Designing a minibinder for a DUF192 protein

The target is a DUF192 domain-containing protein from Acidithiobacillus.

Target sequence: MGLWREDERILQLFVAETWWSRARGLLGRPHLASDQGLWIAPCASVHGLGMSYPIDVVFLDAAQRIRRCARLQPWGMALCRDAAITIEIAAGACHRLALEPGQHLRRGPL

Starting binder sequence: EKISLEEAAKKLAEKYPDFEVKFIFLFNPEDGYYEIGEGEVDLSNLEDEYITDDVLMLGFKRDDGNYAIIALRKKKN

Predicted structure:
């Protein structure tokens, strides 16, 4: 599974499907590589429980438009009440990929 | 037996004396939103858990379809 902006694949995606996997997020998963992300839906808030490193978080609304990009610190929390989808990515990836509110993202093939 | 979220946190802290309660969340699986809430939980309704040397994350099923998630962190010296 890939994350696409227009015709460009920008990340490899993993998908959290069960309620418990959505609640755990990255907890218990390998560190994300710089080109990997975790797609969580439905999801409007995330936590850094048990994490030893920061990550970037992208919140998408139901139309898959970026509403907020945030940095999540270990044992911190981030939320976006308007979000329907959350993508967890490596720290710095929001800047590297120039992810900004208003952009549309979609899932697609690798 | 249903007890308050505050009492549940206290009982869990007593059961795991090397850990401290860091978060108590109500998790709504329909929208994936964590919120700070008041209410009750039955500790016998533990549905899922994630346990390591540093973290306890315990998920309890509630009658309203939400989950009470109590997260404990390993105490430092």
């Amino acid at each position: 599974m890939g994350l696409w902006r227009e015709d460009e694949r920008i990340l490899q995606l993993f998908v959290a499907e069960t309620w418990w996997s959505r609640a755990r997020g990255l907890l218990g998963r390998p560190h994300l590589a710089s080109d990997q992300g975790l797609w969580i839906a439905p999801c409007a808030s995330v936590h850094g429980l048990g994490m030893s490193y920061p990550i970037d978080v992208v919140f998408l609304d139901a139309a898959q438009r970026i509403r907020r990009c945030a940095r999540l610190q270990p044992w911190g929390m981030a939320l976006c009440r308007d979000a329907a989808i959350t993508i967890e990515i490596a720290a710095g990836a929001c800047h590297r990929l120039a992810l900004e509110p208003g952009q549309h993202l979609r899932r697609g093939p690798l | 037996e249903k007890i308050s979220l505050e009492e549940a946190a206290k009982k869990l802290a007593e059961k795991y004396p090397d850990f401290e309660v860091k978060f108590i969340f109500l998790f709504n699986p329909e929208d994936g939103y964590y919120e700070i809430g008041e209410g009750e939980v039955d500790l016998s309704n533990l549905e899922d858990e994630y346990i390591t040397d540093d973290v306890l994350m315990l998920g309890f099923k509630r009658d309203d379809g939400n989950y009470a998630i109590i997260a404990l962190r390993k105490k430092k010296n």

Nothing here has been tested at the bench: every structure and every effect on binding is a computed prediction.

1. We begin by mutating the binder's Pro29 to Tyr, Gly32 to Phe and Glu38 to Asn. The modelled interface deteriorates sharply, and the variant has no reliable placement. In the starting design, our reference, Pro29 and Gly32 hydrogen-bond through their backbones to the target's Arg22 and Ala44 respectively, while Glu38 makes no lasting contact. Proline and glycine suit tight turns, so replacing them may distort this binding edge.

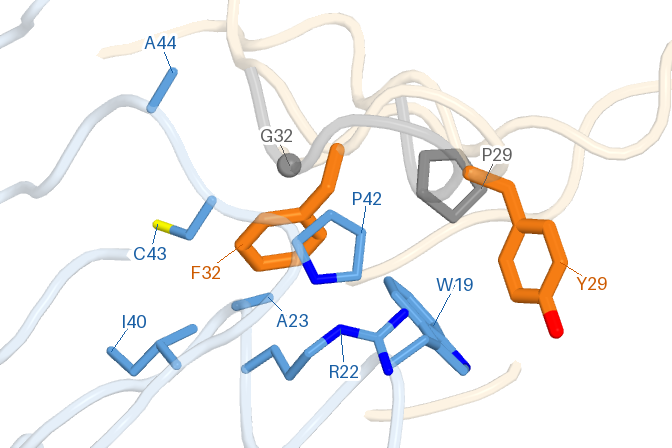
Gly32 to Phe and Pro29 to Tyr near Arg22, Cys43 and Ala44, with old side chains gray, new ones orange and target residues blue. Throughout, dashed lines are the polar contacts of just the one model drawn; the discussion ignores those that don't recur across predictions.

2. Next come Phe27 to Gly, Met57 to Gly and Ile69 to Leu. Together they are predicted to be highly deleterious, with no dependable binding geometry. In the reference, Phe27 and Met57 cover the target helix spanning Trp19 to Arg24, which Ile69 only grazes. Glycine presumably strips away that nonpolar cover, and it also tends to weaken strands.

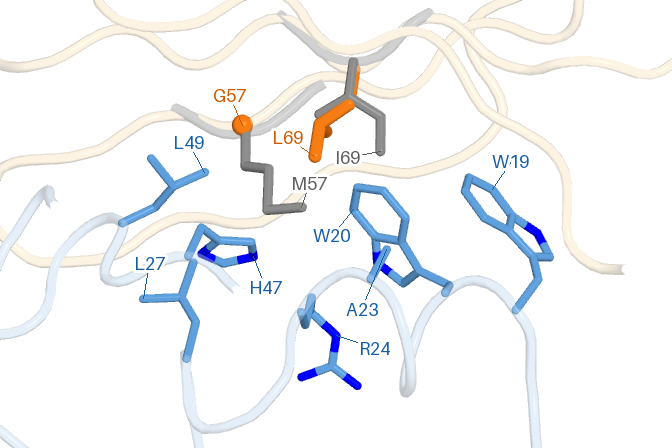
Met57 to Gly and Ile69 to Leu, laid onto the reference pose, near the target's Trp19, Trp20 and Ala23.

3. Tyr34 to Glu, Gly59 to Ala and Arg73 to Phe are computed to be unfavorable, and the pose becomes uncertain. Tyr34 had rested against the target's Ser45, His47 and Met77, Arg73 against Trp75, and Gly59 only lightly against Trp19 and Trp20. Trading the ring at 34 for a charge is a plausible cause, though not an isolated one.

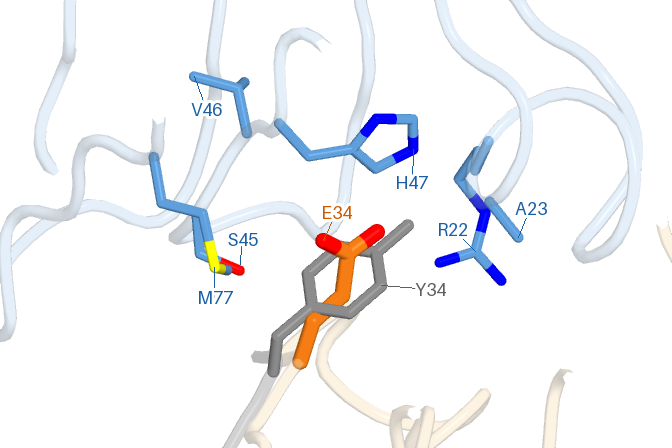
Tyr34 to Glu beside the target's Ala23, Ser45, His47 and Met77.

4. With Phe23 to Tyr, Phe25 to Ala and Tyr67 to Arg, the modelled interface deteriorates and cannot be placed with confidence. The original rings meet the target's Leu49 and Trp75, its Met77, and its Trp19, in that order. Alanine and arginine probably substitute poorly for broad aromatic faces. We keep the starting design.

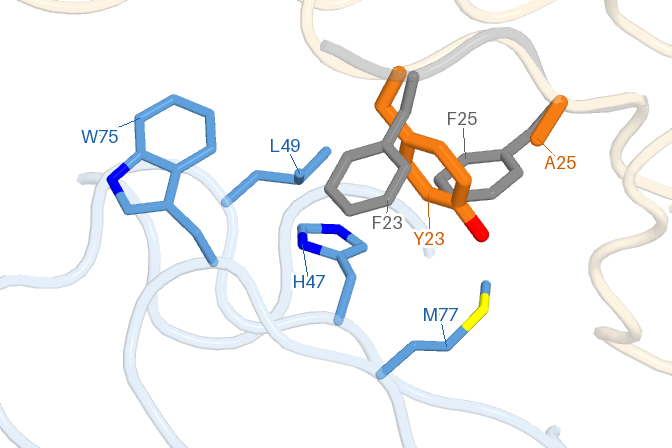
Phe23 to Tyr and Phe25 to Ala near the target's Leu49, Trp75 and Met77.

5. Now we combine Phe23 to Tyr, Phe27 to Tyr and Asp31 to Val. This set is predicted to stabilize the complex, and becomes the reference. Tyr23 stays against the target's Leu49, reaches Met77 and hydrogen-bonds to the Trp75 backbone. Tyr27 retains the target's Trp19 and Ala23, adding a bond to the Trp19 backbone. Val31, like the aspartate, only skims the target's loop from Pro42 to Ala44. Tyrosine likely suits both ring sites because it adds a polar anchor without giving up nonpolar surface.

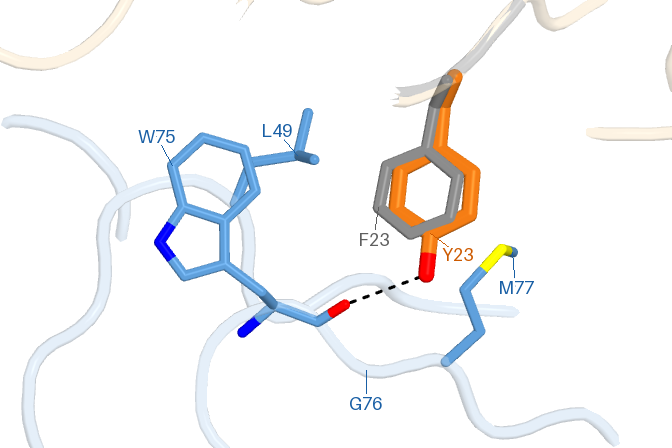
Phe23 to Tyr among the target's Leu49, Trp75 and Met77.

6. Val31 back to Asp, Glu49 to Val and Gly59 to Lys are predicted to be very harmful. Position 31 remains marginal, and position 49 loses its faint contact with the target's Trp20. Lys59 now presses against the target's Trp19 and Trp20, while the binder's Met57 loses Ala23. A long, charged side chain may crowd this helix.

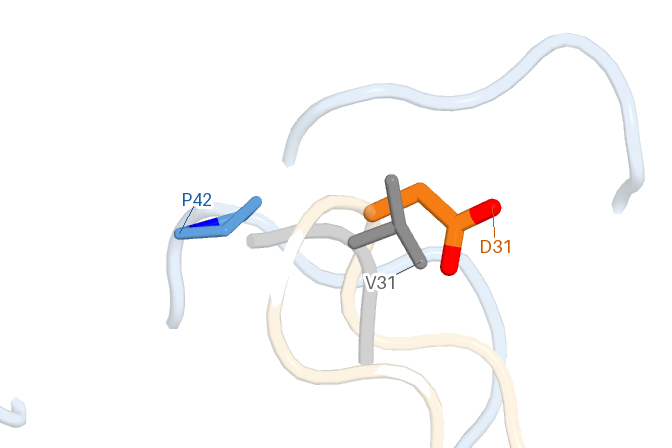
Val31 to Asp next to the target's Pro42.

7. Consider Tyr23 to Phe, Tyr27 to Lys and Tyr50 to Phe. They are predicted to destabilize the complex severely. Phe23 holds only the target's Leu49, Lys27 abandons Trp19, and both hydrogen bonds to the target's backbone disappear. Phe50 keeps the target's Arg24, Leu27 and Gly28, so suspicion falls on the other two.

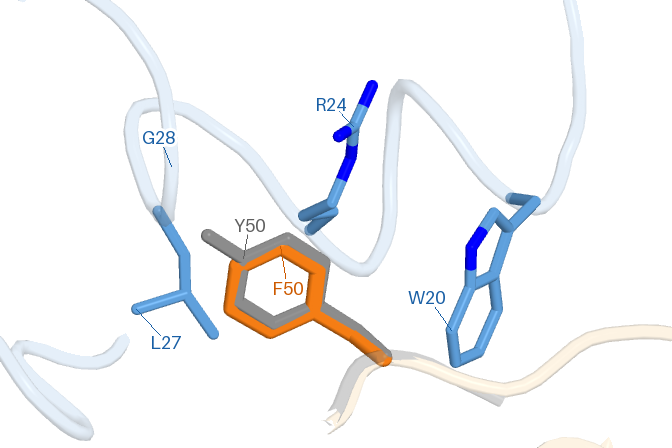
Tyr50 to Phe near the target's Arg24, Leu27 and Gly28.

8. For Tyr27 to Leu, Tyr33 to Gln and Asp48 to Phe, the computed effect is strongly unfavorable. Leu27 keeps the target's Trp19 but loses Ala23 and the hydrogen bond. Tyr33 had both touched and hydrogen-bonded to the target's Ala23 and His47; glutamine merely brushes Ser45. Phe48 meets the same target tryptophans as aspartate did, evidently without making up the loss.

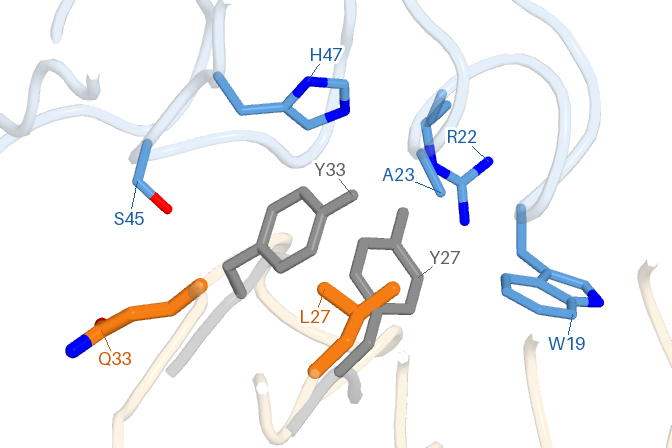
Tyr33 to Gln and Tyr27 to Leu near the target's Trp19, Ala23 and His47.

9. We then try Glu30 to Asp, Tyr67 to Lys and Ile69 to Trp. The modelled interface deteriorates badly, leaving no trustworthy pose. Glu30 is peripheral, but Tyr67 and Ile69 had leaned on the target's Trp19 and Trp20 respectively. Removing one ring and inserting a larger one nearby may spoil the fit around that helix.

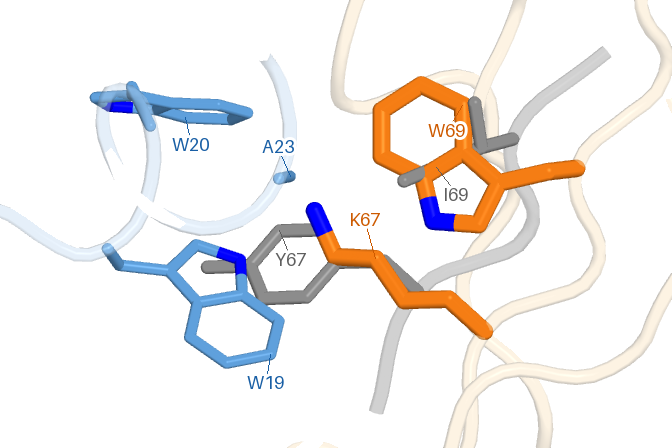
Ile69 to Trp and Tyr67 to Lys beside the target's Trp19, Trp20 and Ala23.

10. Val21 to Phe, Tyr23 to Phe and Leu72 to Phe are predicted to be deleterious. Positions 21 and 72 have little or no target contact before or after. Phe23 again gives up the target's Met77 and the bond to the Trp75 backbone, which points to the hydroxyl, although the other new rings could disturb the binder's own fold.

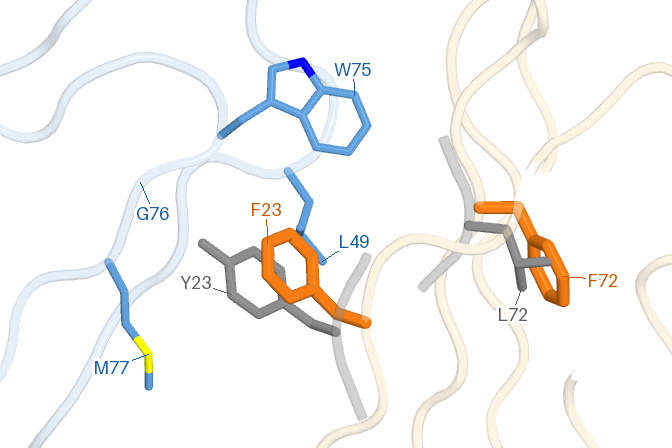
Tyr23 to Phe and Leu72 to Phe near the target's Leu49, Trp75 and Met77.

11. Glu30 to Phe, Ile69 to Tyr and Arg73 to Leu are computed to be highly unfavorable. Positions 30 and 73 keep their contacts, but Tyr69 shifts from the target's Trp20 to Trp19 and Ala23. The binder's Tyr27 loses Trp19, and its Tyr23 and Phe25 lose Met77. The new ring may displace its neighbors, at a cost that a fresh salt bridge from Asp48 to the target's Arg24 does not repay.

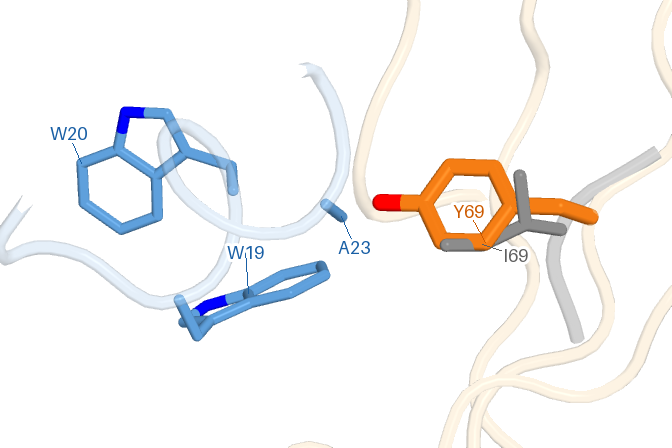
Ile69 to Tyr beside the target's Trp19, Trp20 and Ala23.

12. The combination of Phe25 to Pro, Val31 to Asp and Glu49 to Val is predicted to destabilize the complex greatly, and no clear pose emerges. Phe25 had covered the target's Leu49 and Met77. Proline removes that ring and an amide hydrogen useful for strand pairing. The other two mutations, both at marginal contacts, also appeared in variant 6, so they may share the blame.

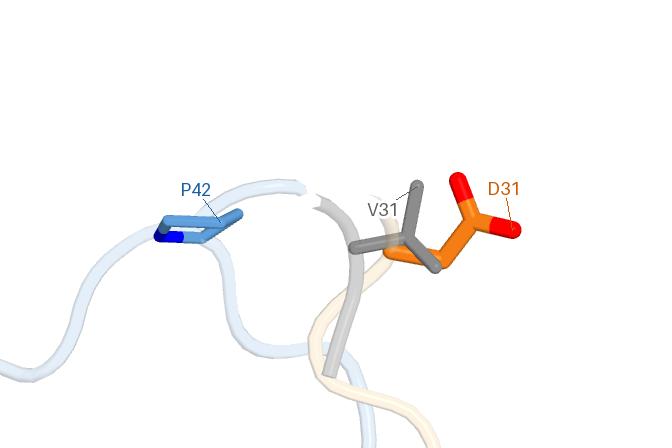
Val31 to Asp alongside the target's Pro42.

13. With Tyr34 to Phe, Tyr50 to Val and Arg73 to Lys, the modelled interface improves, giving a new reference. Tyr34 had no persistent target contact in the previous one; Phe34 settles against the target's Ala23, Ser45, His47 and Met77, and bonds through its backbone to Ser45. Val50 exchanges the target's Gly28 for Trp20, keeping Arg24 and Leu27, and Lys73 stays on Trp75. The binder's Val31 also gains backbone bonds to the target's Cys43 and Ala44, suggesting a better-seated edge.

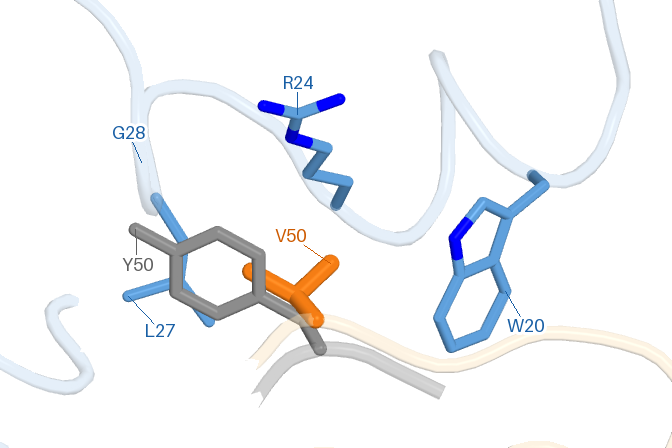
Tyr50 to Val among the target's Trp20, Arg24, Leu27 and Gly28.

14. Phe34 back to Tyr, Leu58 to Ala and Ile69 to Phe are predicted to be markedly harmful. Tyr34 keeps its contacts and adds a bond to the target's Ala23 backbone, while Ala58 loses a faint touch on Trp20. Phe69 spreads across the target's Trp19, Trp20 and Ala23 as the binder's Met57 loses Ala23 and Arg24. Once more, a ring at 69 seems to compete with its neighbors.

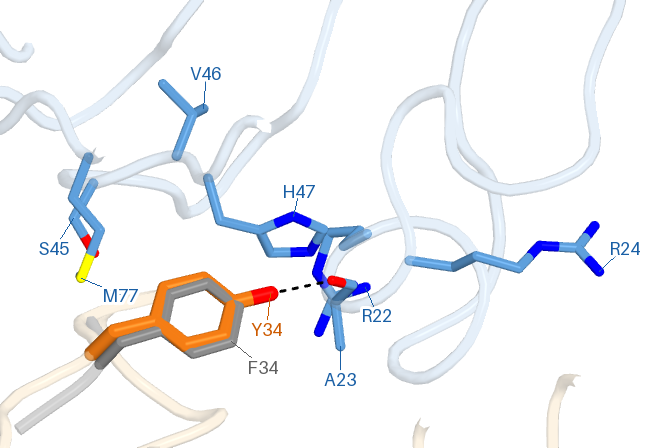
Phe34 to Tyr near the target's Ala23, Ser45, His47 and Met77.

15. Next are Gly32 to Ile, Leu58 to Trp and Tyr67 to Met. The modelled interface deteriorates steeply. Trp58 remains marginal and Met67 still meets the target's Trp19. Ile32 gains the target's Pro42 and Cys43 but loses the backbone bond to Ser45. The backbone bonds of Val31 go too, as does the bond from Tyr23 to the target's Trp75. A side chain at 32 may pry the two backbones apart.

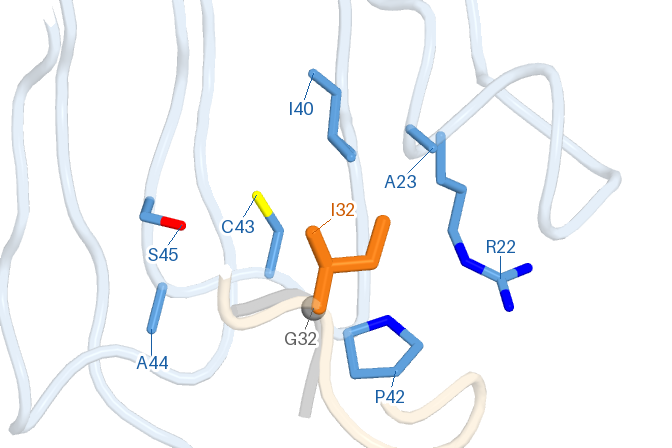
Gly32 to Ile beside the target's Pro42, Cys43, Ala44 and Ser45.

16. Glu30 to Lys, Asp53 to Lys and Gly59 to Ala are predicted to be beneficial, and we carry them forward. Neither lysine gains a contact. Ala59 rests on the target's Trp20, which glycine only grazed, and the binder's Met57 gains His47. However, Ile69 loses the target's Trp20, and backbone bonds to Arg22 and from Val31 to Ala44 lapse. A methyl group may fill a small gap, but Ala59 was also in the unfavorable variant 3, and the contacts do not settle the cause.

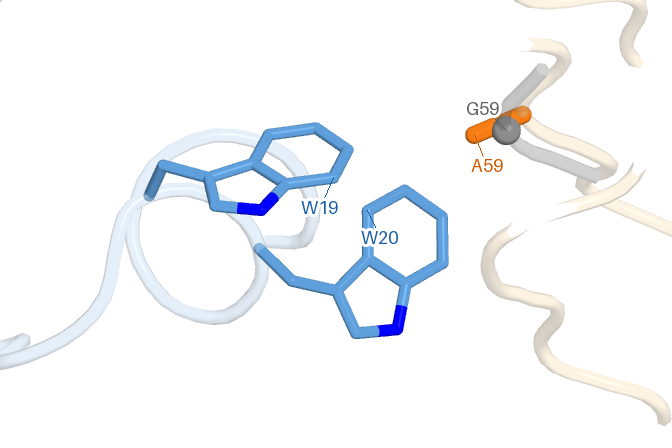
Gly59 to Ala next to the target's Trp19 and Trp20.

17. For Val31 to Ile, Phe34 to Trp and Asp48 to Asn, the predicted result is strongly deleterious. Ile31 loses the backbone bond to the target's Cys43, while Trp34 and Asn48 keep their partners. Elsewhere, the binder's Tyr23, Val55 and Met57 lose the target's Met77, Leu49 and Ala23 respectively. The extra bulk perhaps shifts the whole sheet.

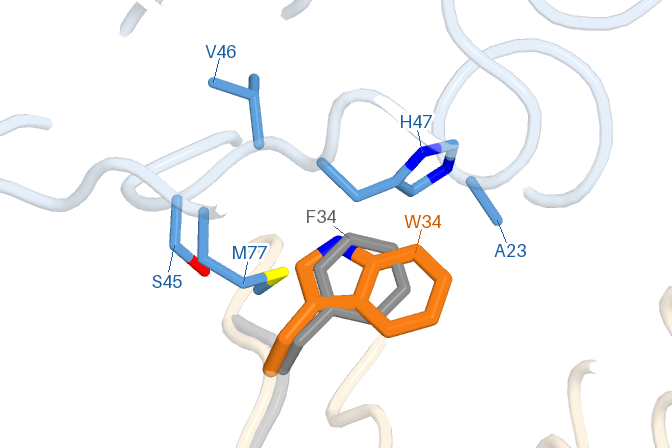
Phe34 to Trp among the target's Ala23, Ser45, His47 and Met77.

The best design overall is variant 16, which incorporates the mutations of variants 5 and 13. It has a confidently modelled interface and is predicted to bind far better than the starting design.

Final binder sequence: EKISLEEAAKKLAEKYPDFEVKYIFLYNPKVGYFEIGEGEVDLSNLEDEVITKDVLMLAFKRDDGNYAIIALKKKKN

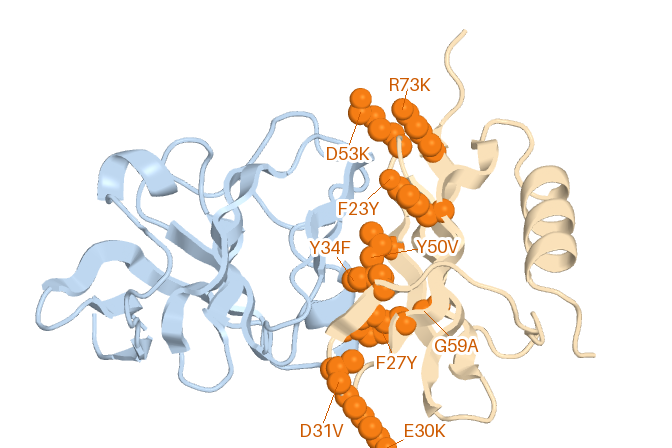
The final complex, with the target pale blue, the binder pale orange and side chains that differ from the start as orange spheres.

So what does this target want? The predictions favor a largely nonpolar sheet that covers its helix and its patch around Trp75. On the helix side, they favor aromatic rings at binder positions 27 and 67 against the target's Trp19, with compact Val50 and Ala59, and Asp48, against Trp20. Flexible Met57 bridges from that helix to the target's His47 and Leu49.

On the other side, they favor the binder's Tyr23, whose hydroxyl reaches the target's Trp75 backbone, and Phe25 against Met77. The binder's Val55 and Ala71 meet Leu49, and its Lys22 and Lys73 lie along Trp75. At the edge, Val31 and Gly32 pair with the target's backbone from Cys43 to Ser45, followed by rings at 33 and 34.

The predictions disfavor bulk at 32, rings at 69, a long charged residue at 59, and the removal of side chains from the nonpolar core of the interface. Since every variant carries several mutations, these preferences are inferences, but they suggest that a new contact is worth little if it dislodges those already in place.